Side-chain choices for a minibinder against an efflux adaptor subunit

The binder covers a patch of strands and adjoining loops on its target, the efflux transporter periplasmic adaptor subunit from Celeribacter. This surface mixes glycines and aliphatic side chains with several arginines.

The target sequence: MMSLLQRAMLTTVLCLSVSAGIAEEATVPEAPRPVITEFLSADPAAERQFSGVIRGQDVTALAFQTSGRLATLDVDAGDRVTEGQVIATLDQITLAQDVAVAQAALSAAEAQAEFAQSQYERIEALLVRNVASTAQIEAARAARDAATAKADSARADLAQTEEAARYGHLSAPRDGIILSTEVEPGTLVSSGVSVVEMADPLGREAIIDVPESFAMVIPDHAGFIVRHRSAGVDPVAATLSVIEPVAETSLETRRLRLTLDNPPEDYRIGTLITATYDSNAAPVMTLPQTAIAGTDEAPGVWRVEEAGDDAGRTVHFVPVTVGRSIGTRVVIASGLTEGDEIVVRGVHALAEGQKVGERLQ

The starting minibinder, 73 residues long: MSPRLRRLLSRHFEVEETDDRRFRRDGYDHYRARPKRPGPRAFARLIRALSAFADGDDVAFQQRGDDFIVAVR

Predicted structure:
């Protein structure tokens, strides 16, 4: 007799079987934790190519020492000049007249000195013949000496007026290249106002902006190859001379000055260039310092590994050799391969073989 | 100046033709590029814009105060 009791017991057993089946499924592993990871690649700060420009080195502003109207300007931007070459002149009609007056005064004083010398020589000859007194030769000598002193004074006055006239000429203090002209002929120019800017003919440098992280680790006198944009222009070797101090706060870049090694004429001031860092070192791989787990004696990282189609993602501790720090990043000297996926957050909460979820940014 | 170069410069600069003698290259057209936001970043913005210009035109510049004189051929 299959009673209601037998149906109830069969139903109860079926429910218990379902509960047992549910309990077996309740042993499902805990849900995978999402992770923040980074794929290991050559550090972007090890990127070796930077855009920049050619700049003039040792720029000098040339100005007159006196005021006047600009009469001539004999140079233009890009012109080569030599030491002592006259670049510009002021209108100097009055100063030229002053030189002419002083020259005439000197000529007159020189004529008087020559006359007094001839008179002295004549009296001297008469003294030898006992026709002149010692008083006469002493008087003639005094007159000669006075006339000679007057000619010397007039010569000094001429030199002074010639010097004053030279203030109206602007000459190159050395060999150079004209960068710019600041005034036009016919303009009134004040003393000390720049007329031209000039650079050393060999004083060209390349200016590049690099990431701060690169600037912090680059060696002194680091080598670069500087290239013109034009394919027909040969590259030129360059050497790091200066890392400019931070001019303002919060800039992410630093300016490098590169001294060019015998640059061709094609590398003119204002020309755009590309500088390539010439390093003998192999490319470096870096990770954020937060990715480093383990102990100081046994550092490592958590590498994410995929087990094909359905196995999911697990993390494994990989021992690494940690090199120098570059800002908030560290160099990985050994232990990893480019393209490895490395956990960069929460590394102290992980365990070997732990399942993890999808990559987070 | 090419339309592409003008677009690149106009992002951060006000550009106008100039006959300013302070930077001249024979056979080039000269422009004053005044940064919309003056300051230390203006130089880097100019280089980035000019370097992004990939056409065969020759470009050069000098800084004059807060402004730049750009020569284009």

The binder meets the target through its second helix, its third strand and a loop carrying R21 and R25. All structures and effects described here are computed predictions, untested by experiment. Each mutant is compared with the parent, the best design up to that point, and mutations always refer to the binder.

Basically, R25D+F43R pushes predicted binding far downward. In the parent, binder R25 hydrogen-bonds to target T271 and the I269 backbone, while binder F43 rests on target V53, I207 and R255. The mutant cannot be placed reliably on the target. Reversing one charge and putting another into a packed site could each be costly, and the pair does not separate them.

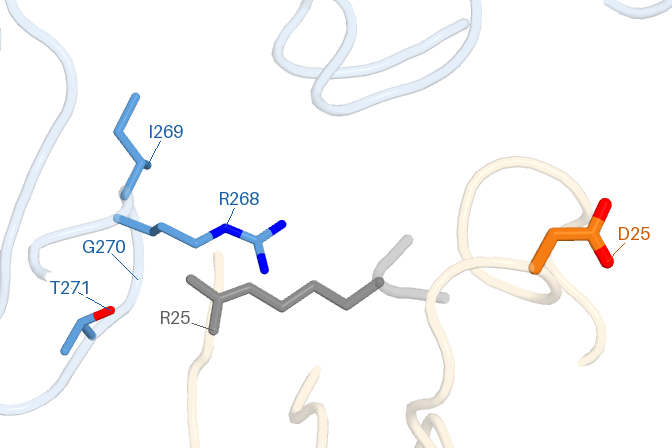
R25D is overlaid on the parent's pose, with the old side chain gray, the new one orange, and target R268, I269, G270 and T271 blue. These views use one predicted model apiece and draw its polar contacts as dashes; the text goes by what most predictions agree on, which may be fewer bonds.

As a result of F53L+R64N, predicted affinity is neither gained nor lost to any clear degree. Binder position 53 bonds to target R229 through its backbone, which leucine does just as phenylalanine did. Binder N64 gives up the arginine's hydrogen bond to target S180, while new contacts elsewhere, with target L251 and R229, may compensate. The parent stays.

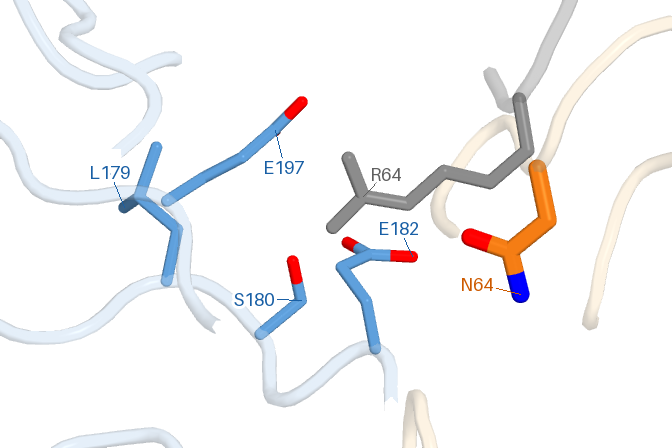
R64N is shown with target L179, S180, E182 and E197.

P40Y+S51L is expected to improve binding. Both original residues only graze the target. Binder Y40 now lies against target V246, L251, R254 and R255, hydrogen-bonding with R255, and binder L51 leans on target R229. The larger side chains plausibly cover enough surface to outweigh a lost salt bridge between binder R21 and target E184. This mutant becomes the parent.

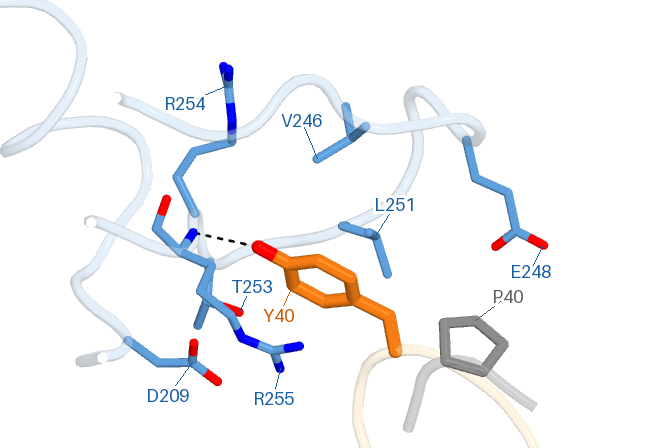
P40Y is shown with target residues including V246, L251, R254 and R255.

Swapped into the parent, F23Y+F43R severely impairs modelled binding. Binder F23 only brushes target I269 and G270, whereas binder F43 sits among target V53, I207, D209 and R255. No dependable bound arrangement emerges. Suspicion falls on the arginine, because it replaces the more engaged residue, but the tyrosine is not cleared.

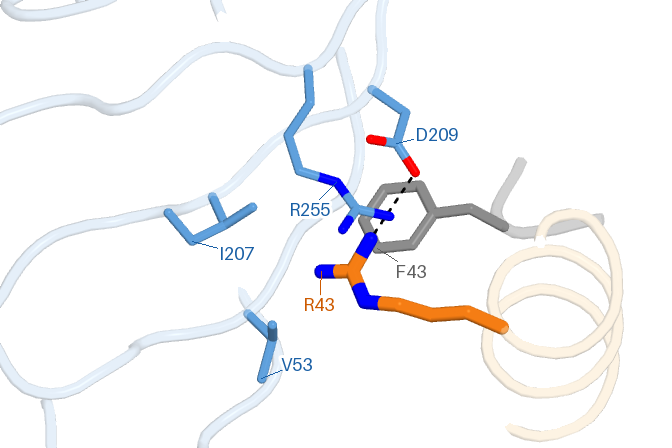
F43R is shown with target V53, I207, D209 and R255.

We try H12D+F43R; binding to the target drops steeply, per the model. Binder position 12 makes no lasting contact before or after. Binder R43 loses the phenylalanine's packing and lies close to target R255. Lost nonpolar contact and repulsion between positive charges are a likely explanation, although the arginine again has a companion mutation.

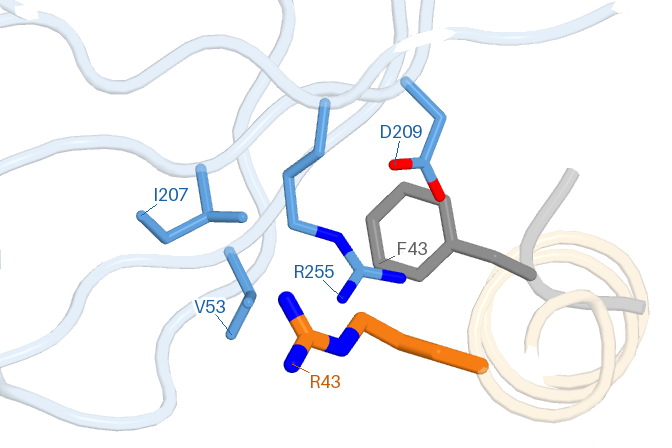
F43R in this mutant appears beside target V53, I207, D209 and R255.

Basically, Y40P+I47Y pushes computed binding upward. Restoring proline surrenders the packing and hydrogen bonds at binder position 40. At position 47, isoleucine touches only target G52, but tyrosine spreads over target S51, G52 and L272 and hydrogen-bonds to the I273 backbone. Glycine leaves room for a flat ring to approach the main chain, which may explain why the trade pays. The new parent is the starting design plus I47Y+S51L.

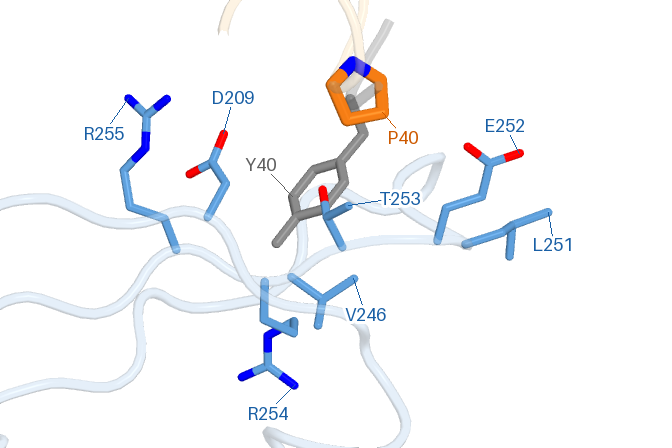
Y40P is shown with target residues including D209, L251, T253 and R255.

As a result of Y47E, much of the predicted affinity is lost. The mutant has no well-defined position on the target. This single mutation isolates the site: glutamate presumably cannot replace the ring over target G52 and L272, and its charged carboxylate cannot donate a hydrogen bond as the tyrosine hydroxyl can.

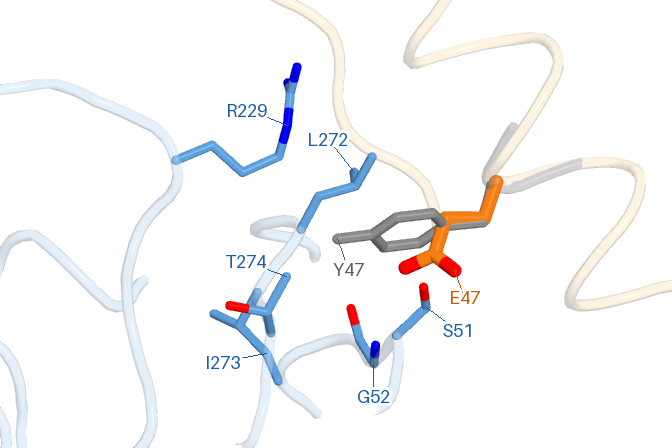
Y47E is overlaid on the parent's pose near target S51, G52, L272 and I273.

A44R is expected to leave binding about as it is. Although position 44 belongs to the binder's second helix, neither alanine nor arginine holds a contact with the target. A bulky charge is probably tolerated because it stays outside the interface. The mutation is not kept.

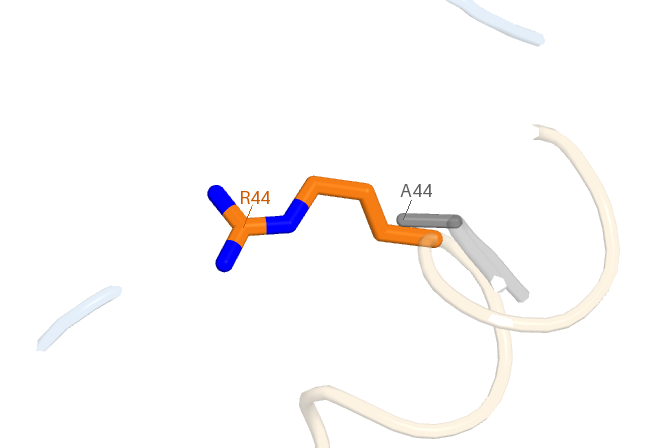
A44R is shown with no target residue near enough to draw.

Swapped into the parent, D57N+F61K greatly impairs predicted binding. Binder D57, in a loop, hydrogen-bonds to target H228. Binder F61, on the third strand, contacts target V53 and L272 and pairs backbone to backbone with target G270. The mutant finds no convincing placement. Lysine seems poorly suited to that nonpolar site, though removing the aspartate's charge may also matter.

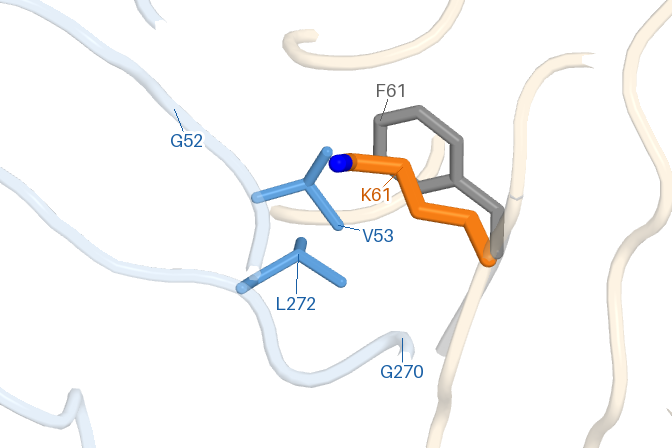
F61K is overlaid on the parent's pose near target G52, V53, G270 and L272.

We try Y47I+V59K; modelled binding drops sharply. Isoleucine still covers target S51 and G52 but loses L272 and the bond to the I273 backbone. On the binder's third strand, V59 presses against target L272, whereas lysine scarcely reaches it. Binder Q62 also loses its hydrogen bond to the target I54 backbone. Both mutations withdraw packing from the same leucine, so they may share the blame.

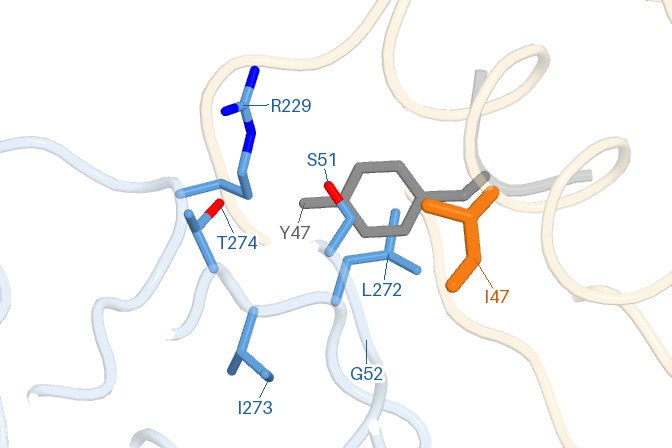
Y47I is shown with target residues including S51, G52, L272 and I273.

Basically, R25Y pushes predicted binding downward. Binder R25 lies near target R268, so removing its positive charge might look helpful. Tyrosine keeps the contact with target R268 and the bond to the I269 backbone, but lacks the hydrogen bond to target T271. That bond may be worth more than relief from repulsion.

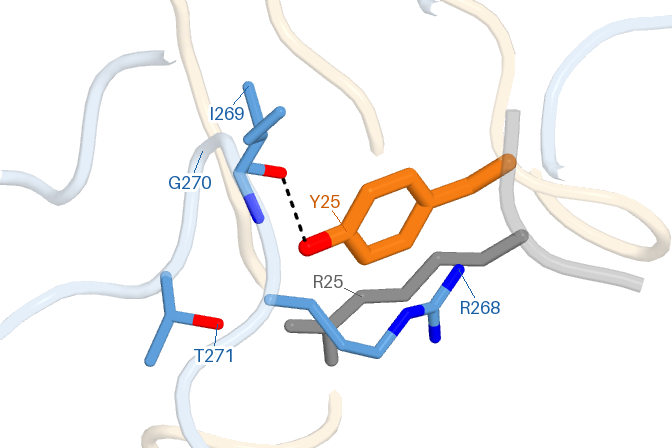
R25Y is shown with target R268, I269, G270 and T271.

As a result of Y47I+Q62P, a great deal of computed affinity is lost, and the binder's placement becomes uncertain. The ring at position 47 is gone again. So is binder Q62, which rests on target I269 and G270 and hydrogen-bonds to the I54 backbone. Proline lacks a backbone NH and may also distort the third strand, but its share of the loss is unknown.

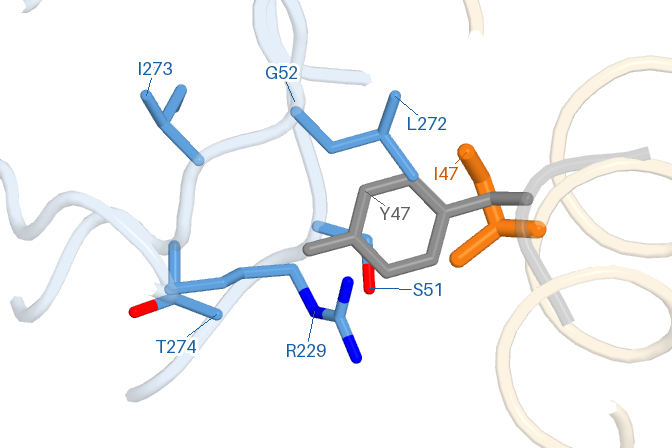
Y47I is overlaid on the parent's pose near target S51, G52, L272 and I273.

F43R+Q62Y is expected to weaken binding drastically. In this parent, binder F43 covers target G52 and V53, next to the target I54 backbone held by binder Q62. There is no trustworthy complex from which to read new contacts. The result fits the other F43R mutants, though replacing the glutamine could add damage of its own.

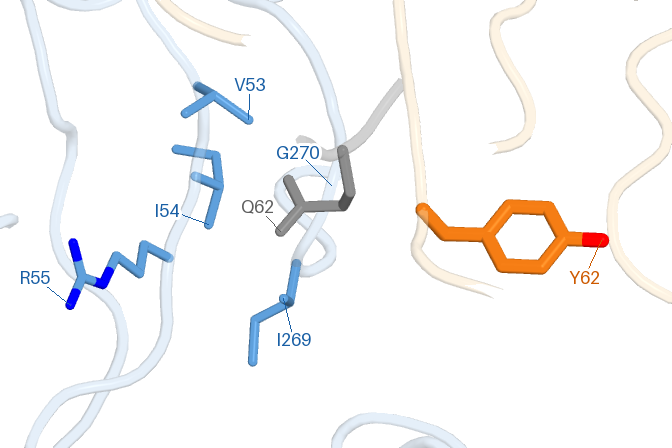
Q62Y is shown with target V53, I54, R55, I269 and G270.

Swapped into the parent, R25A+R64Y impairs predicted binding. Alanine loses the arginine's contacts with target R268, I269 and T271. Neighbouring binder R24 takes over the first two, but not the bond to T271, and binder L51 slips off target L272. Position 64 has no stable contact with either side chain. The parent stays.

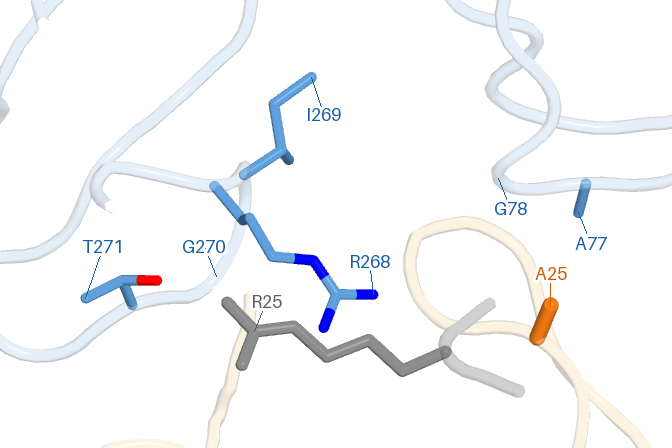
R25A is shown with target residues including G78, R268, I269 and T271.

We try R64Y alone; binding to the target rises, per the model, and the mutation is kept. The parent's arginine, on the third strand, has no steady partner, and tyrosine only skims target L179, so the contacts do not explain the gain. The result does point to R25A as the harmful half of the previous pair.

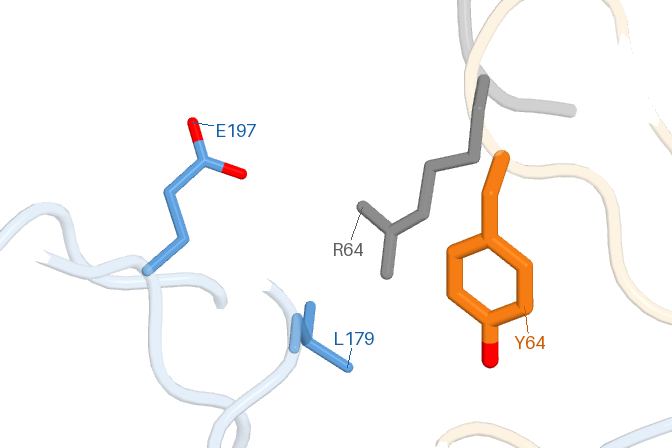
R64Y is shown with target L179 and E197.

The best design overall carries I47Y+S51L+R64Y. It is predicted to bind far better than the start, with a confidently modelled interface.

Its sequence: MSPRLRRLLSRHFEVEETDDRRFRRDGYDHYRARPKRPGPRAFARLYRALLAFADGDDVAFQQYGDDFIVAVR

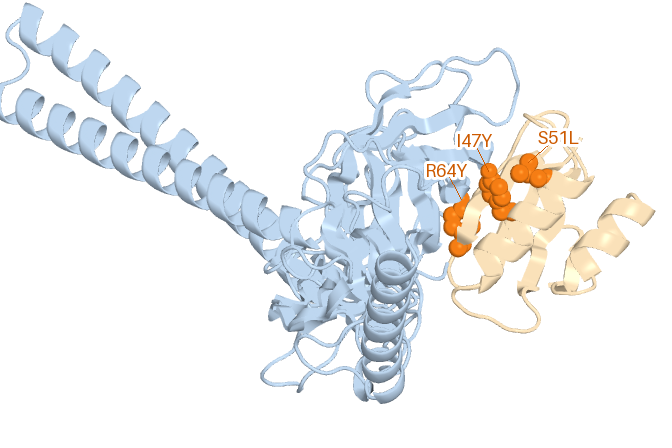
The final complex has the target in pale blue, the binder in pale orange, and side chains that differ from the start as orange spheres.

Against this target, the predictions favor aromatic and aliphatic cover for target G52, V53 and L272. The binder's second helix supplies F43, Y47 and L51, and its third strand supplies V59 and F61. The evidence is most direct for Y47, which combines a ring with a hydrogen bond to the target backbone. The other four are changed only in pairs.

Around that core, the predictions favor polar side chains with specific partners: binder R25 for target I269 and T271 and, less certainly, binder Q62 for target I54 and binder D57 for target H228. Tyrosine is preferred at position 64, for unclear reasons. The changes to avoid are glutamate at 47 and replacement of R25, and probably also positive charge at 43, 59 or 61 and proline at 62.